Q: The target is a carrier domain-containing protein from Actinomycetes: MSETDNRMASETLLAWVVDECKQLGLRVTGGDDDFFEAGGTSLTAVKLIERAEREFGDDSLPADELFTDSRITDIVASIQRNTKPADAVTD

The starting binder is a nanobody: QLQLVESGGGLVQAGGSMRLSCAASGSVGSSLRGWHRQAPGKQRELVAAILGGVTIYDDSVKGRFTISRDNTKNTVYLQMNSLKVEDTAVYYCARYVRRGGGWSWYWGQGTQVTVSS

Structure prediction before any mutation:
């Protein structure tokens, strides 16, 4: 089902954010965790933003959104909202 | 424009192995990459997906299939081991991309995999 496939794709993005946060030294296990409560700092936030931009493109995780809504699920939503359309599907 | 070209399909004996390849051109940035399949009489289903170092698999293929990508980000593979007759399907290379303000899968033309008993 396409809805199930979309849920699985979104869960994969969630897992990606969790994994990147763990690599940065944070105590993140799931979507309800807060980036800063889990040990995030301004430095690790900048690093996460850079990693998201590498994977999803420029401006895919805006700093103001991360500092405002910092739960892992909010970070996932920010990336989904800000990732630019793929060339093939927009051309 | 994004184009996905699958290769590697064919006929294989049950218990055997097969490797599918997907070459992509014309894409922007990284996106979630995957393989879907559609068996006769069934709906298309996600088999495996990869994003960075994170992989996800449908329960029916865990431990038997491995998704990977090369360092150039242009080629994605699906290694299929211990194949079963129920794995018979058309396999589609796929990208989960933003289009028109939403997110959806974009598929290639597909490659037939037939597993004989």
């Amino acid at each position: 089902m396409s809805e199930t496939d979309n849920r699985m794709a979104s869960e994969t993005l969630l897992a990606w954010v969790v994994d990147e946060c763990k690599q940065l030294g944070l105590r993140v296990t799931g979507g309800d965790d807060d980036f800063f409560e889990a040990g995030g700092t301004s430095l690790t936030a900048v690093k996460l933003i850079e990693r998201a931009e590498r994977e999803f493109g420029d401006d895919s995780l805006p700093a103001d959104e991360l500092f405002t809504d910092s739960r892992i699920t909010d970070i996932v939503a920010s990336i989904q909202r800000n990732t630019k359309p793929a060339d093939a599907v927009t051309d | 424009q994004l184009q996905l070209v699958e290769s590697g399909g064919g006929l294989v004996q049950a218990g055997g192995s097969m490797r599918l390849s997907c070459a992509a051109s014309g894409s922007v940035g990284s996106s979630l990459r995957g393989w879907h399949r559609q068996a006769p009489g069934k709906q298309r289903e996600l088999v495996a997906a990869i994003l960075g170092g994170v992989t996800i698999y449908d329960d029916s293929v865990k431990g038997r299939f491995t998704i990977s990508r090369d360092n150039t980000k242009n080629t994605v593979y699906l290694q299929m081991n211990s194949l079963k007759v129920e794995d018979t399907a058309v396999y589609y290379c796929a990208r989960y991309v933003r289009r028109g303000g939403g997110w959806s899968w974009y598929w290639g033309q597909g490659t037939q995999v037939t597993v004989s008993s």

Where do they meet?

A: On a helical surface that includes target Ala9, Thr12, Leu13, Trp16, Glu55 and Phe56, and along the target loop from Thr83 to Ala86. Numbering is sequential in each chain, with no antibody scheme. All structures and outcomes here are computed predictions, untested by experiment.

Q: Each candidate builds on the best design so far, the baseline, and is compared with it. How does S30H/G52F/V97I fare?

A: Binder Ser30 hydrogen-bonds to target Glu55, Gly52 grazes target Trp16 and Glu55, and Val97 rests on target Ala86. The candidate is predicted to bind far worse. No reliable pose emerges, though crowding by larger side chains is a possible cause.

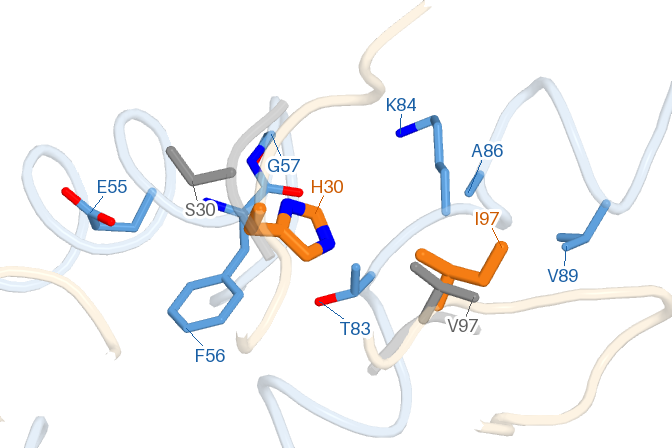
S30H and V97I are overlaid on the earlier pose, old side chains gray and new orange, with target residues including Glu55 and Ala86 blue. Each close-up shows one of several predicted models, with close polar atoms joined by dashes; the text goes by what most predictions agree on, which may be fewer bonds.

Q: What about L32Y/Y96V/R98K?

A: Binder Leu32 and Tyr96 both touch target Ala9, while Arg98 hydrogen-bonds to the target backbone at Arg81, Thr83 and Ala86. These mutations are predicted to impair binding severely. The pose is uncertain, but lysine may lack the hydrogen-bonding geometry of arginine.

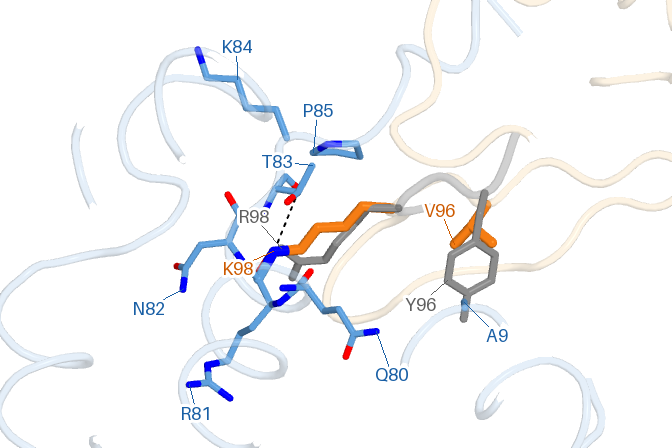
R98K and Y96V appear with target Ala9, Arg81 and Thr83.

Q: And L51I/R98Y/W103S?

A: Binder Leu51 nestles against target Leu13, Trp16 and Phe56, while Arg98 and Trp103 hold the target backbone around Gln80 to Ala86. The candidate is inferior by the score. With no dependable pose, the loss cannot be traced to one mutation.

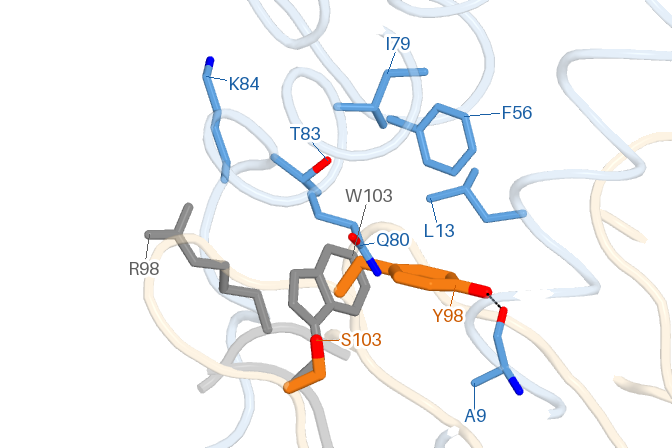
R98Y and W103S appear with target Phe56, Gln80 and Thr83.

Q: What does L51R do alone?

A: It replaces the leucine lying against target Leu13, Trp16 and Phe56, and is predicted to weaken binding greatly. The complex is unresolved, but burying a charge in this hydrophobic patch is probably costly.

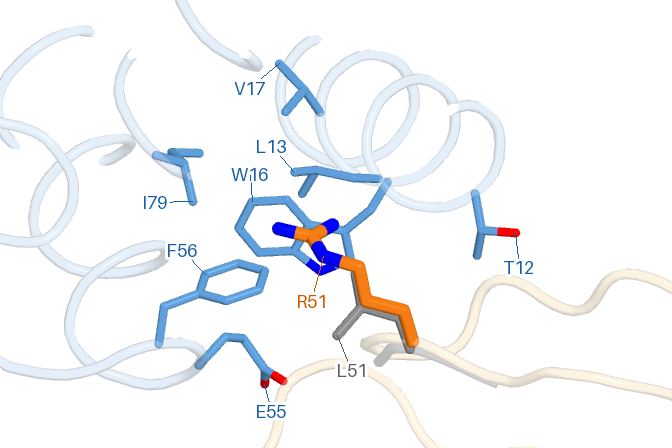
L51R is overlaid on the earlier pose beside target Leu13, Trp16 and Phe56.

Q: How about G29R/S31R/R98Q?

A: In CDR1, Gly29 and Ser31 only brush target Glu55; Arg98, in CDR3, holds the target loop. The combination is predicted to be deleterious. No clear pose results, though glutamine may be too short to keep arginine's bonds.

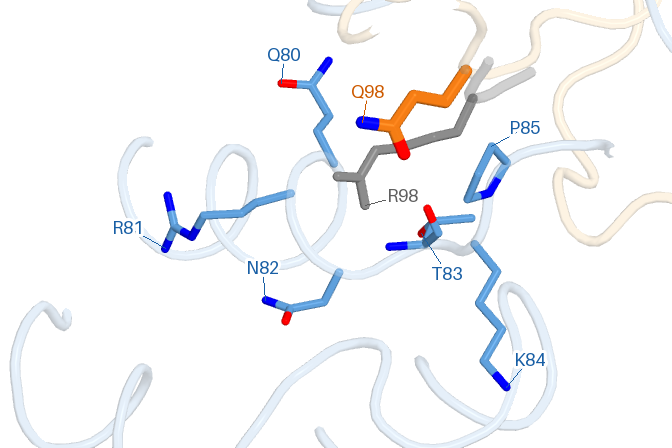
R98Q is shown with target Gln80 through Pro85.

Q: What happens with G53R/T55A/I56Q?

A: In CDR2, Gly53 and Thr55 make no lasting contact, and Ile56 touches target Thr12. This candidate is predicted to bind far better and becomes the baseline. Arg53 forms a salt bridge with target Asp19 and a hydrogen bond with target Gln23. Ala55 stays clear, and Gln56 still touches the threonine, perhaps suiting its polarity. Binder Ser31 also takes over some of Ser30's contacts with target Glu55. No mutation can be credited alone.

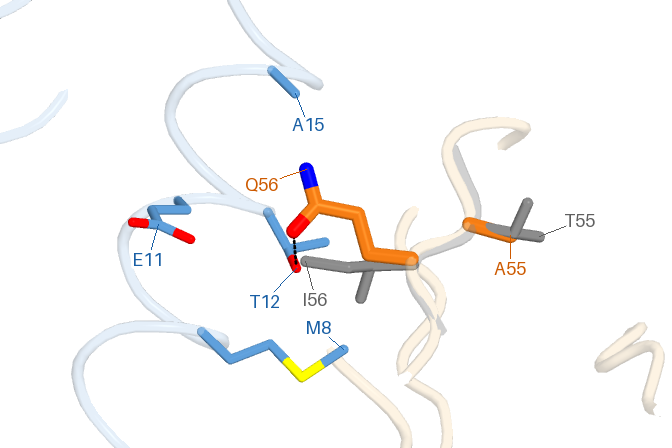
I56Q and T55A appear with target Met8, Glu11, Thr12 and Ala15.

Q: And G52K?

A: Binder Gly52 lies just within reach of target Trp16 and Glu55. Lysine is predicted to improve binding and joins the baseline. It forms a salt bridge with target Glu20, as binder Arg53 now does too, so complementary charge probably helps.

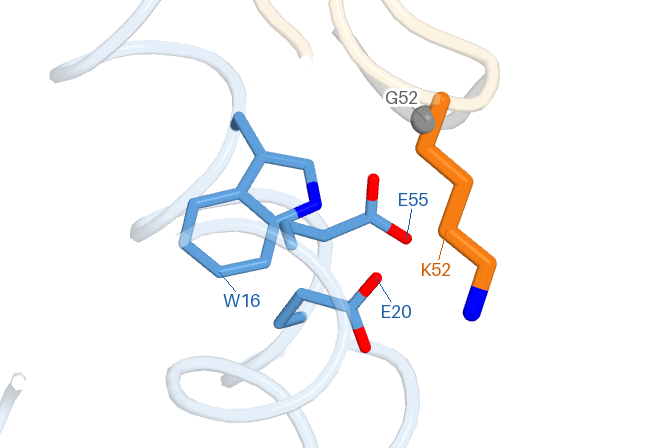
G52K is shown with target Trp16, Glu20 and Glu55.

Q: How does S30E/L51I/R53E compare?

A: Binder Ser30 touches target Phe56, Leu51 covers the hydrophobic patch, and Arg53 pairs with target Asp19 and Glu20. The candidate is far inferior by the score. It cannot be placed reliably; the acidic site may repel the added glutamates.

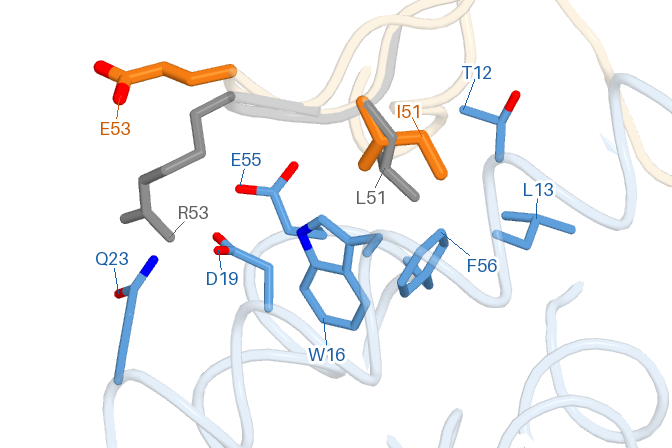
L51I and R53E appear with target Trp16, Asp19 and Phe56.

Q: What about S31Y?

A: Binder Ser31 hydrogen-bonds to the backbone and side chain of target Glu55. Tyrosine is predicted to be strongly deleterious. No pose is convincing, but the ring may be too bulky for this close approach.

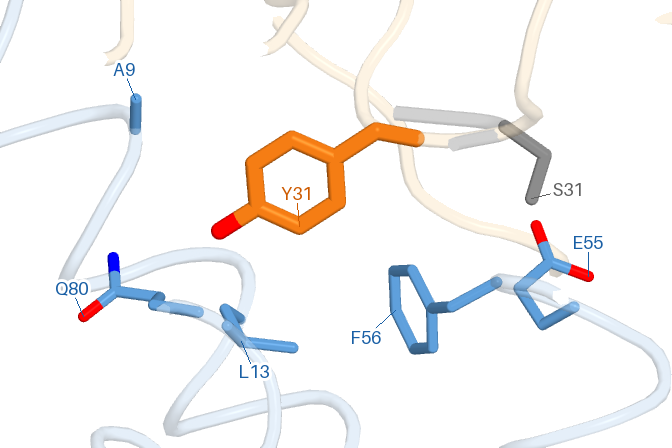
S31Y is shown with target Leu13, Glu55 and Phe56.

Q: And V28E?

A: Binder Val28 rests against target Ala86. The mutation is predicted to weaken binding. Glutamate finds no steady partner, suggesting that the small nonpolar contact is useful.

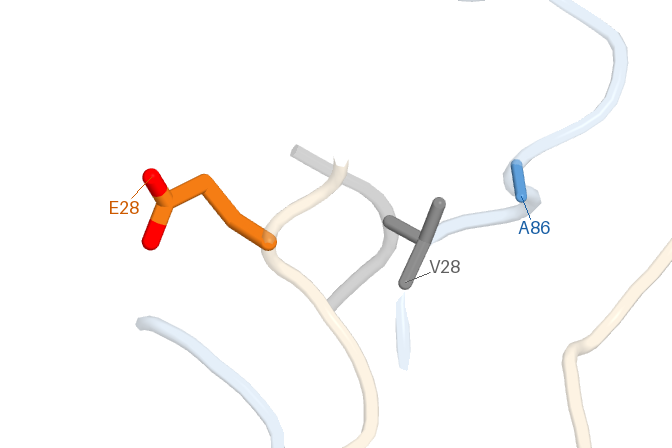
V28E is shown with target Ala86.

Q: What does S31D/S104M/W105Y do?

A: Binder Ser31 bonds to target Glu55, Ser104 has no stable contact, and Trp105 covers target Ala9. The candidate is predicted to bind much worse. Its placement is uncertain, though repulsion between the new aspartate and target Glu55 could contribute.

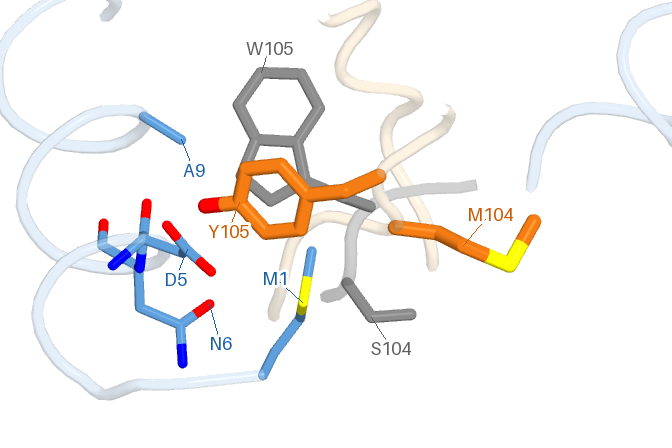
W105Y and S104M appear with target Asp5, Asn6 and Ala9.

Q: How about G29K/L51F/G100R?

A: Binder Gly29 skims the target around Glu55, Leu51 occupies the hydrophobic patch, and Gly100 grazes target Pro85. The set is predicted to impair binding. Phe51 keeps leucine's partners, while Lys29 and Arg100 add no firm contact. Binder Lys52 switches from target Glu20 to Glu55, whose side chain loses its bond to binder Ser31. The larger ring may displace its neighbours.

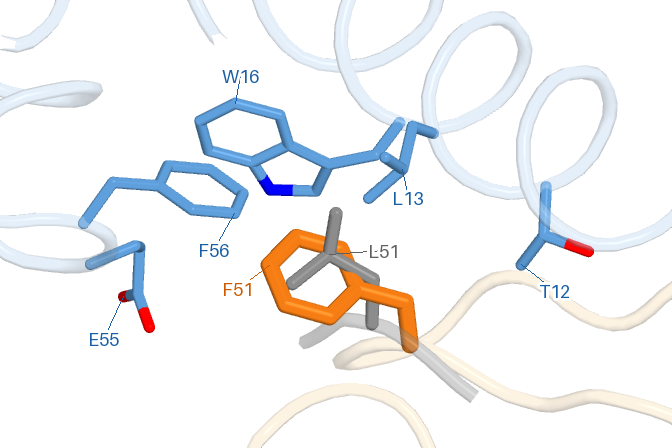
L51F is shown with target Leu13, Trp16, Glu55 and Phe56.

Q: And L32I?

A: Binder Leu32 lies against target Ala9 and Thr12. Its isomer is predicted to weaken binding sharply. Both contacts persist, but binder Ser31 loses a bond to target Glu55, and binder Ala49 leaves target Met8. Branching nearer the backbone may shift the loop, although the contacts hardly explain so large a loss.

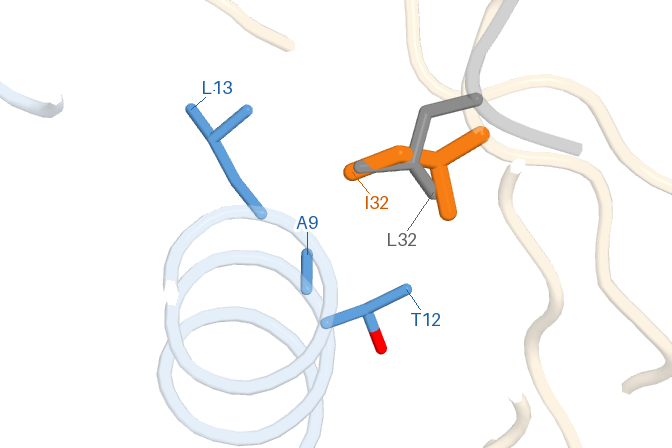
L32I is shown with target Ala9, Thr12 and Leu13.

Q: What happens with L51G?

A: Binder Leu51 contacts target Leu13, Trp16, Glu55 and Phe56. The glycine candidate is predicted to bind far worse. It has no trustworthy pose, presumably because nothing fills the hydrophobic patch.

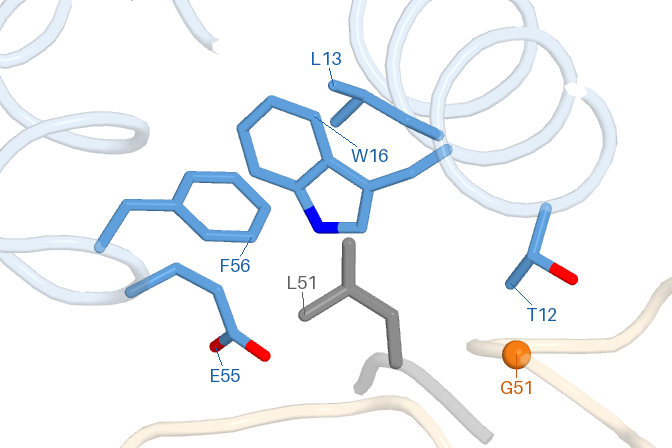
L51G is shown with target Leu13, Trp16 and Phe56.

Q: And with V54W?

A: Binder Val54 sits against target Ala15, Trp16 and Asp19. Tryptophan is predicted to be highly deleterious. The pose is undetermined, but there may be too little room against the helix.

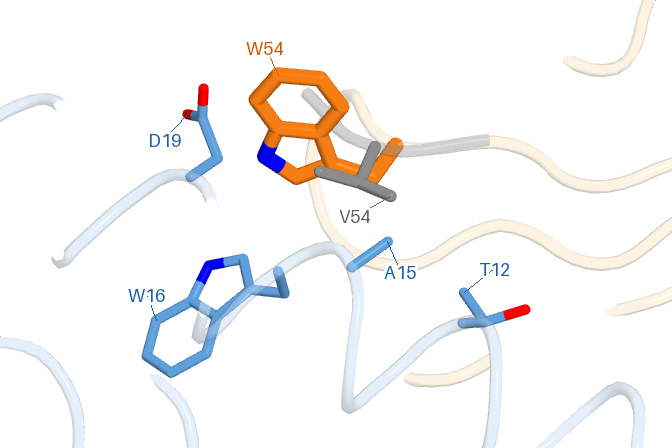
V54W is shown with target Ala15, Trp16 and Asp19.

Q: How does S31G/L51Y/Y96Q fare?

A: Binder Ser31 bonds to target Glu55, Leu51 fills the hydrophobic patch, and Tyr96 touches target Ala9. By the score, this candidate is greatly inferior. No settled pose emerges, possibly because separate parts of the interface are disturbed together.

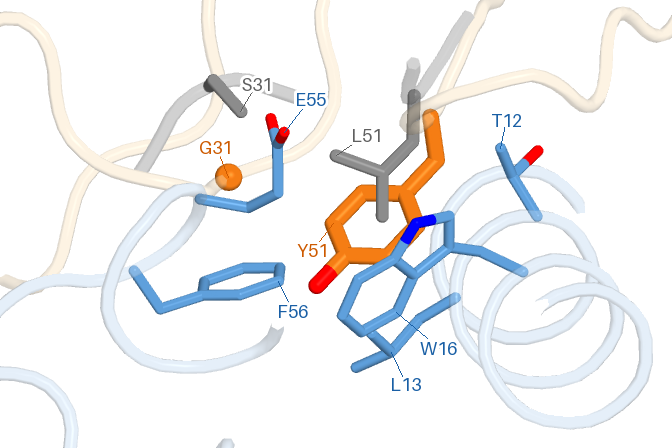
L51Y and S31G are overlaid on the earlier pose beside target Trp16, Glu55 and Phe56.

Q: What about L51V?

A: Binder Leu51 spans target Leu13, Trp16, Glu55 and Phe56. Valine is predicted to impair binding greatly. It reaches only the tryptophan, which suggests that this position needs length as well as hydrophobicity.

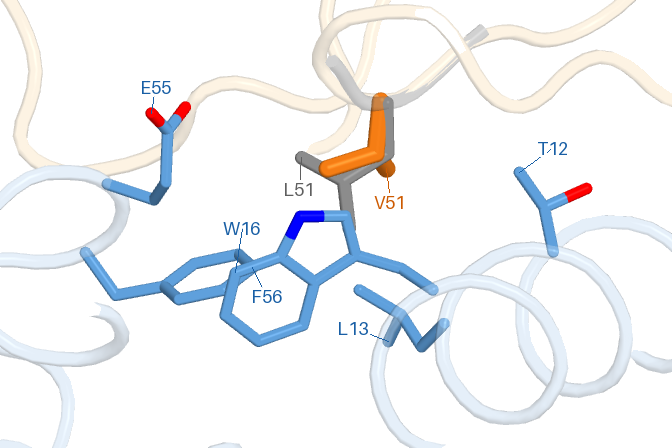
L51V is shown with target Leu13, Trp16 and Phe56.

Q: And S27H/D58L/R98D?

A: Binder Ser27 has no steady partner, Asp58 brushes target Met8, and Arg98 bonds to target Arg81, Thr83 and Ala86. The candidate is predicted to bind much worse. Its pose is unreliable, but aspartate's inability to donate hydrogen bonds to backbone carbonyls probably contributes.

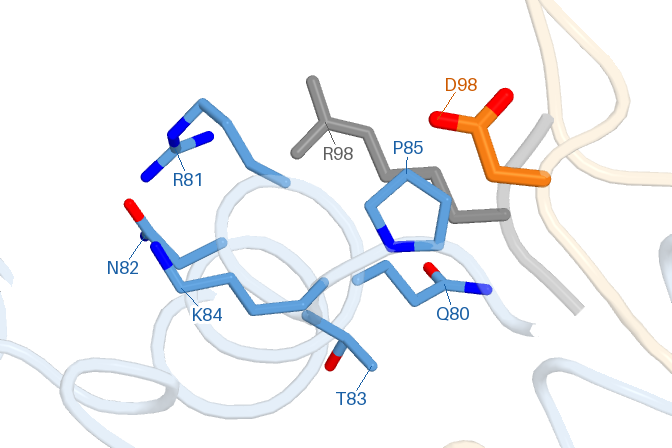
R98D is shown with target Gln80 through Pro85.

Q: What does S31N/K52G/R53G do?

A: Binder Ser31 bonds to target Glu55, Lys52 pairs with target Glu20, and Arg53 with target Asp19 and Glu20. The combination is predicted to be beneficial and becomes the baseline. Those salt bridges vanish, but Asn31 lies against target Glu55 and hydrogen-bonds to the backbone of both it and target Arg54. Asparagine's reach, or the glycines' flexibility, may outweigh the lost bridges and a new like-charge approach between binder Lys73 and target Arg54.

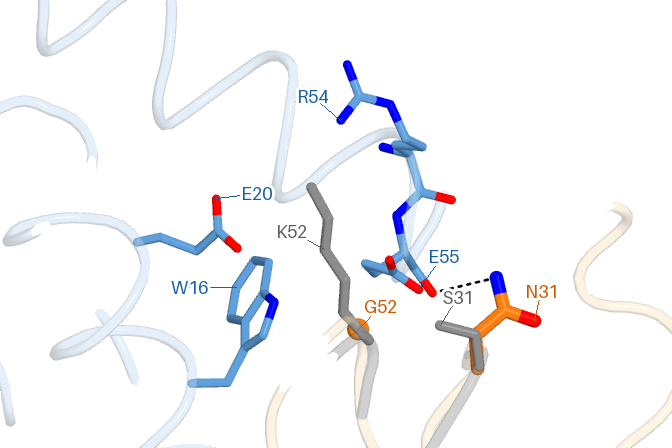
S31N and K52G appear with target Trp16, Glu20, Arg54 and Glu55.

Q: Which design ranks highest overall?

A: The one carrying S31N/T55A/I56Q, with binder positions 52 and 53 back at glycine. It is predicted to bind far better than the start: QLQLVESGGGLVQAGGSMRLSCAASGSVGSNLRGWHRQAPGKQRELVAAILGGVAQYDDSVKGRFTISRDNTKNTVYLQMNSLKVEDTAVYYCARYVRRGGGWSWYWGQGTQVTVSS

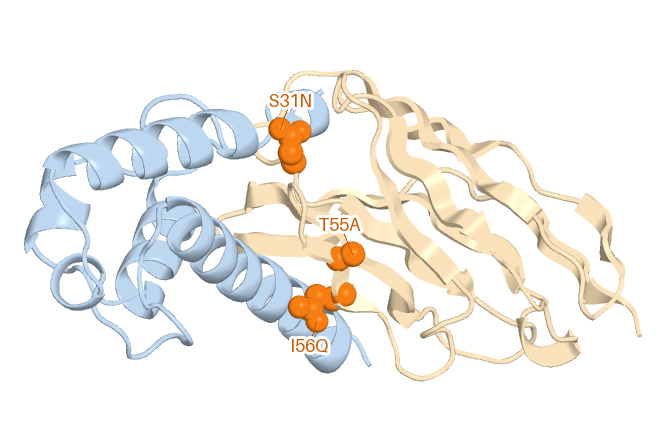
The whole complex shows the target in pale blue and the binder in pale orange, with side chains that differ from the start as orange spheres.

Q: What does this target want from a binder?

A: The predictions favor closely fitted nonpolar side chains: binder Leu51 against target Leu13, Trp16 and Phe56, Leu32 on target Ala9, Val54 by target Trp16, and Val28 on target Ala86. At binder position 31 they favor a compact, neutral hydrogen bonder facing target Arg54 and Glu55.

Binder Arg98 and Trp103 hold the target backbone, Tyr96 and Trp105 cover target Ala9, and Arg69 and Lys73 pair with target Glu55, though none is mutated alone. Binder Ala55 and Gln56 are supported only as part of a group, and positive charge at 52 and 53 appears useful in one setting but dispensable.

The predictions disfavor shortening or charging binder position 51, isoleucine at 32, large rings at 31 or 54, and combinations that replace Arg98 or bring acidic side chains toward target Asp19, Glu20 and Glu55.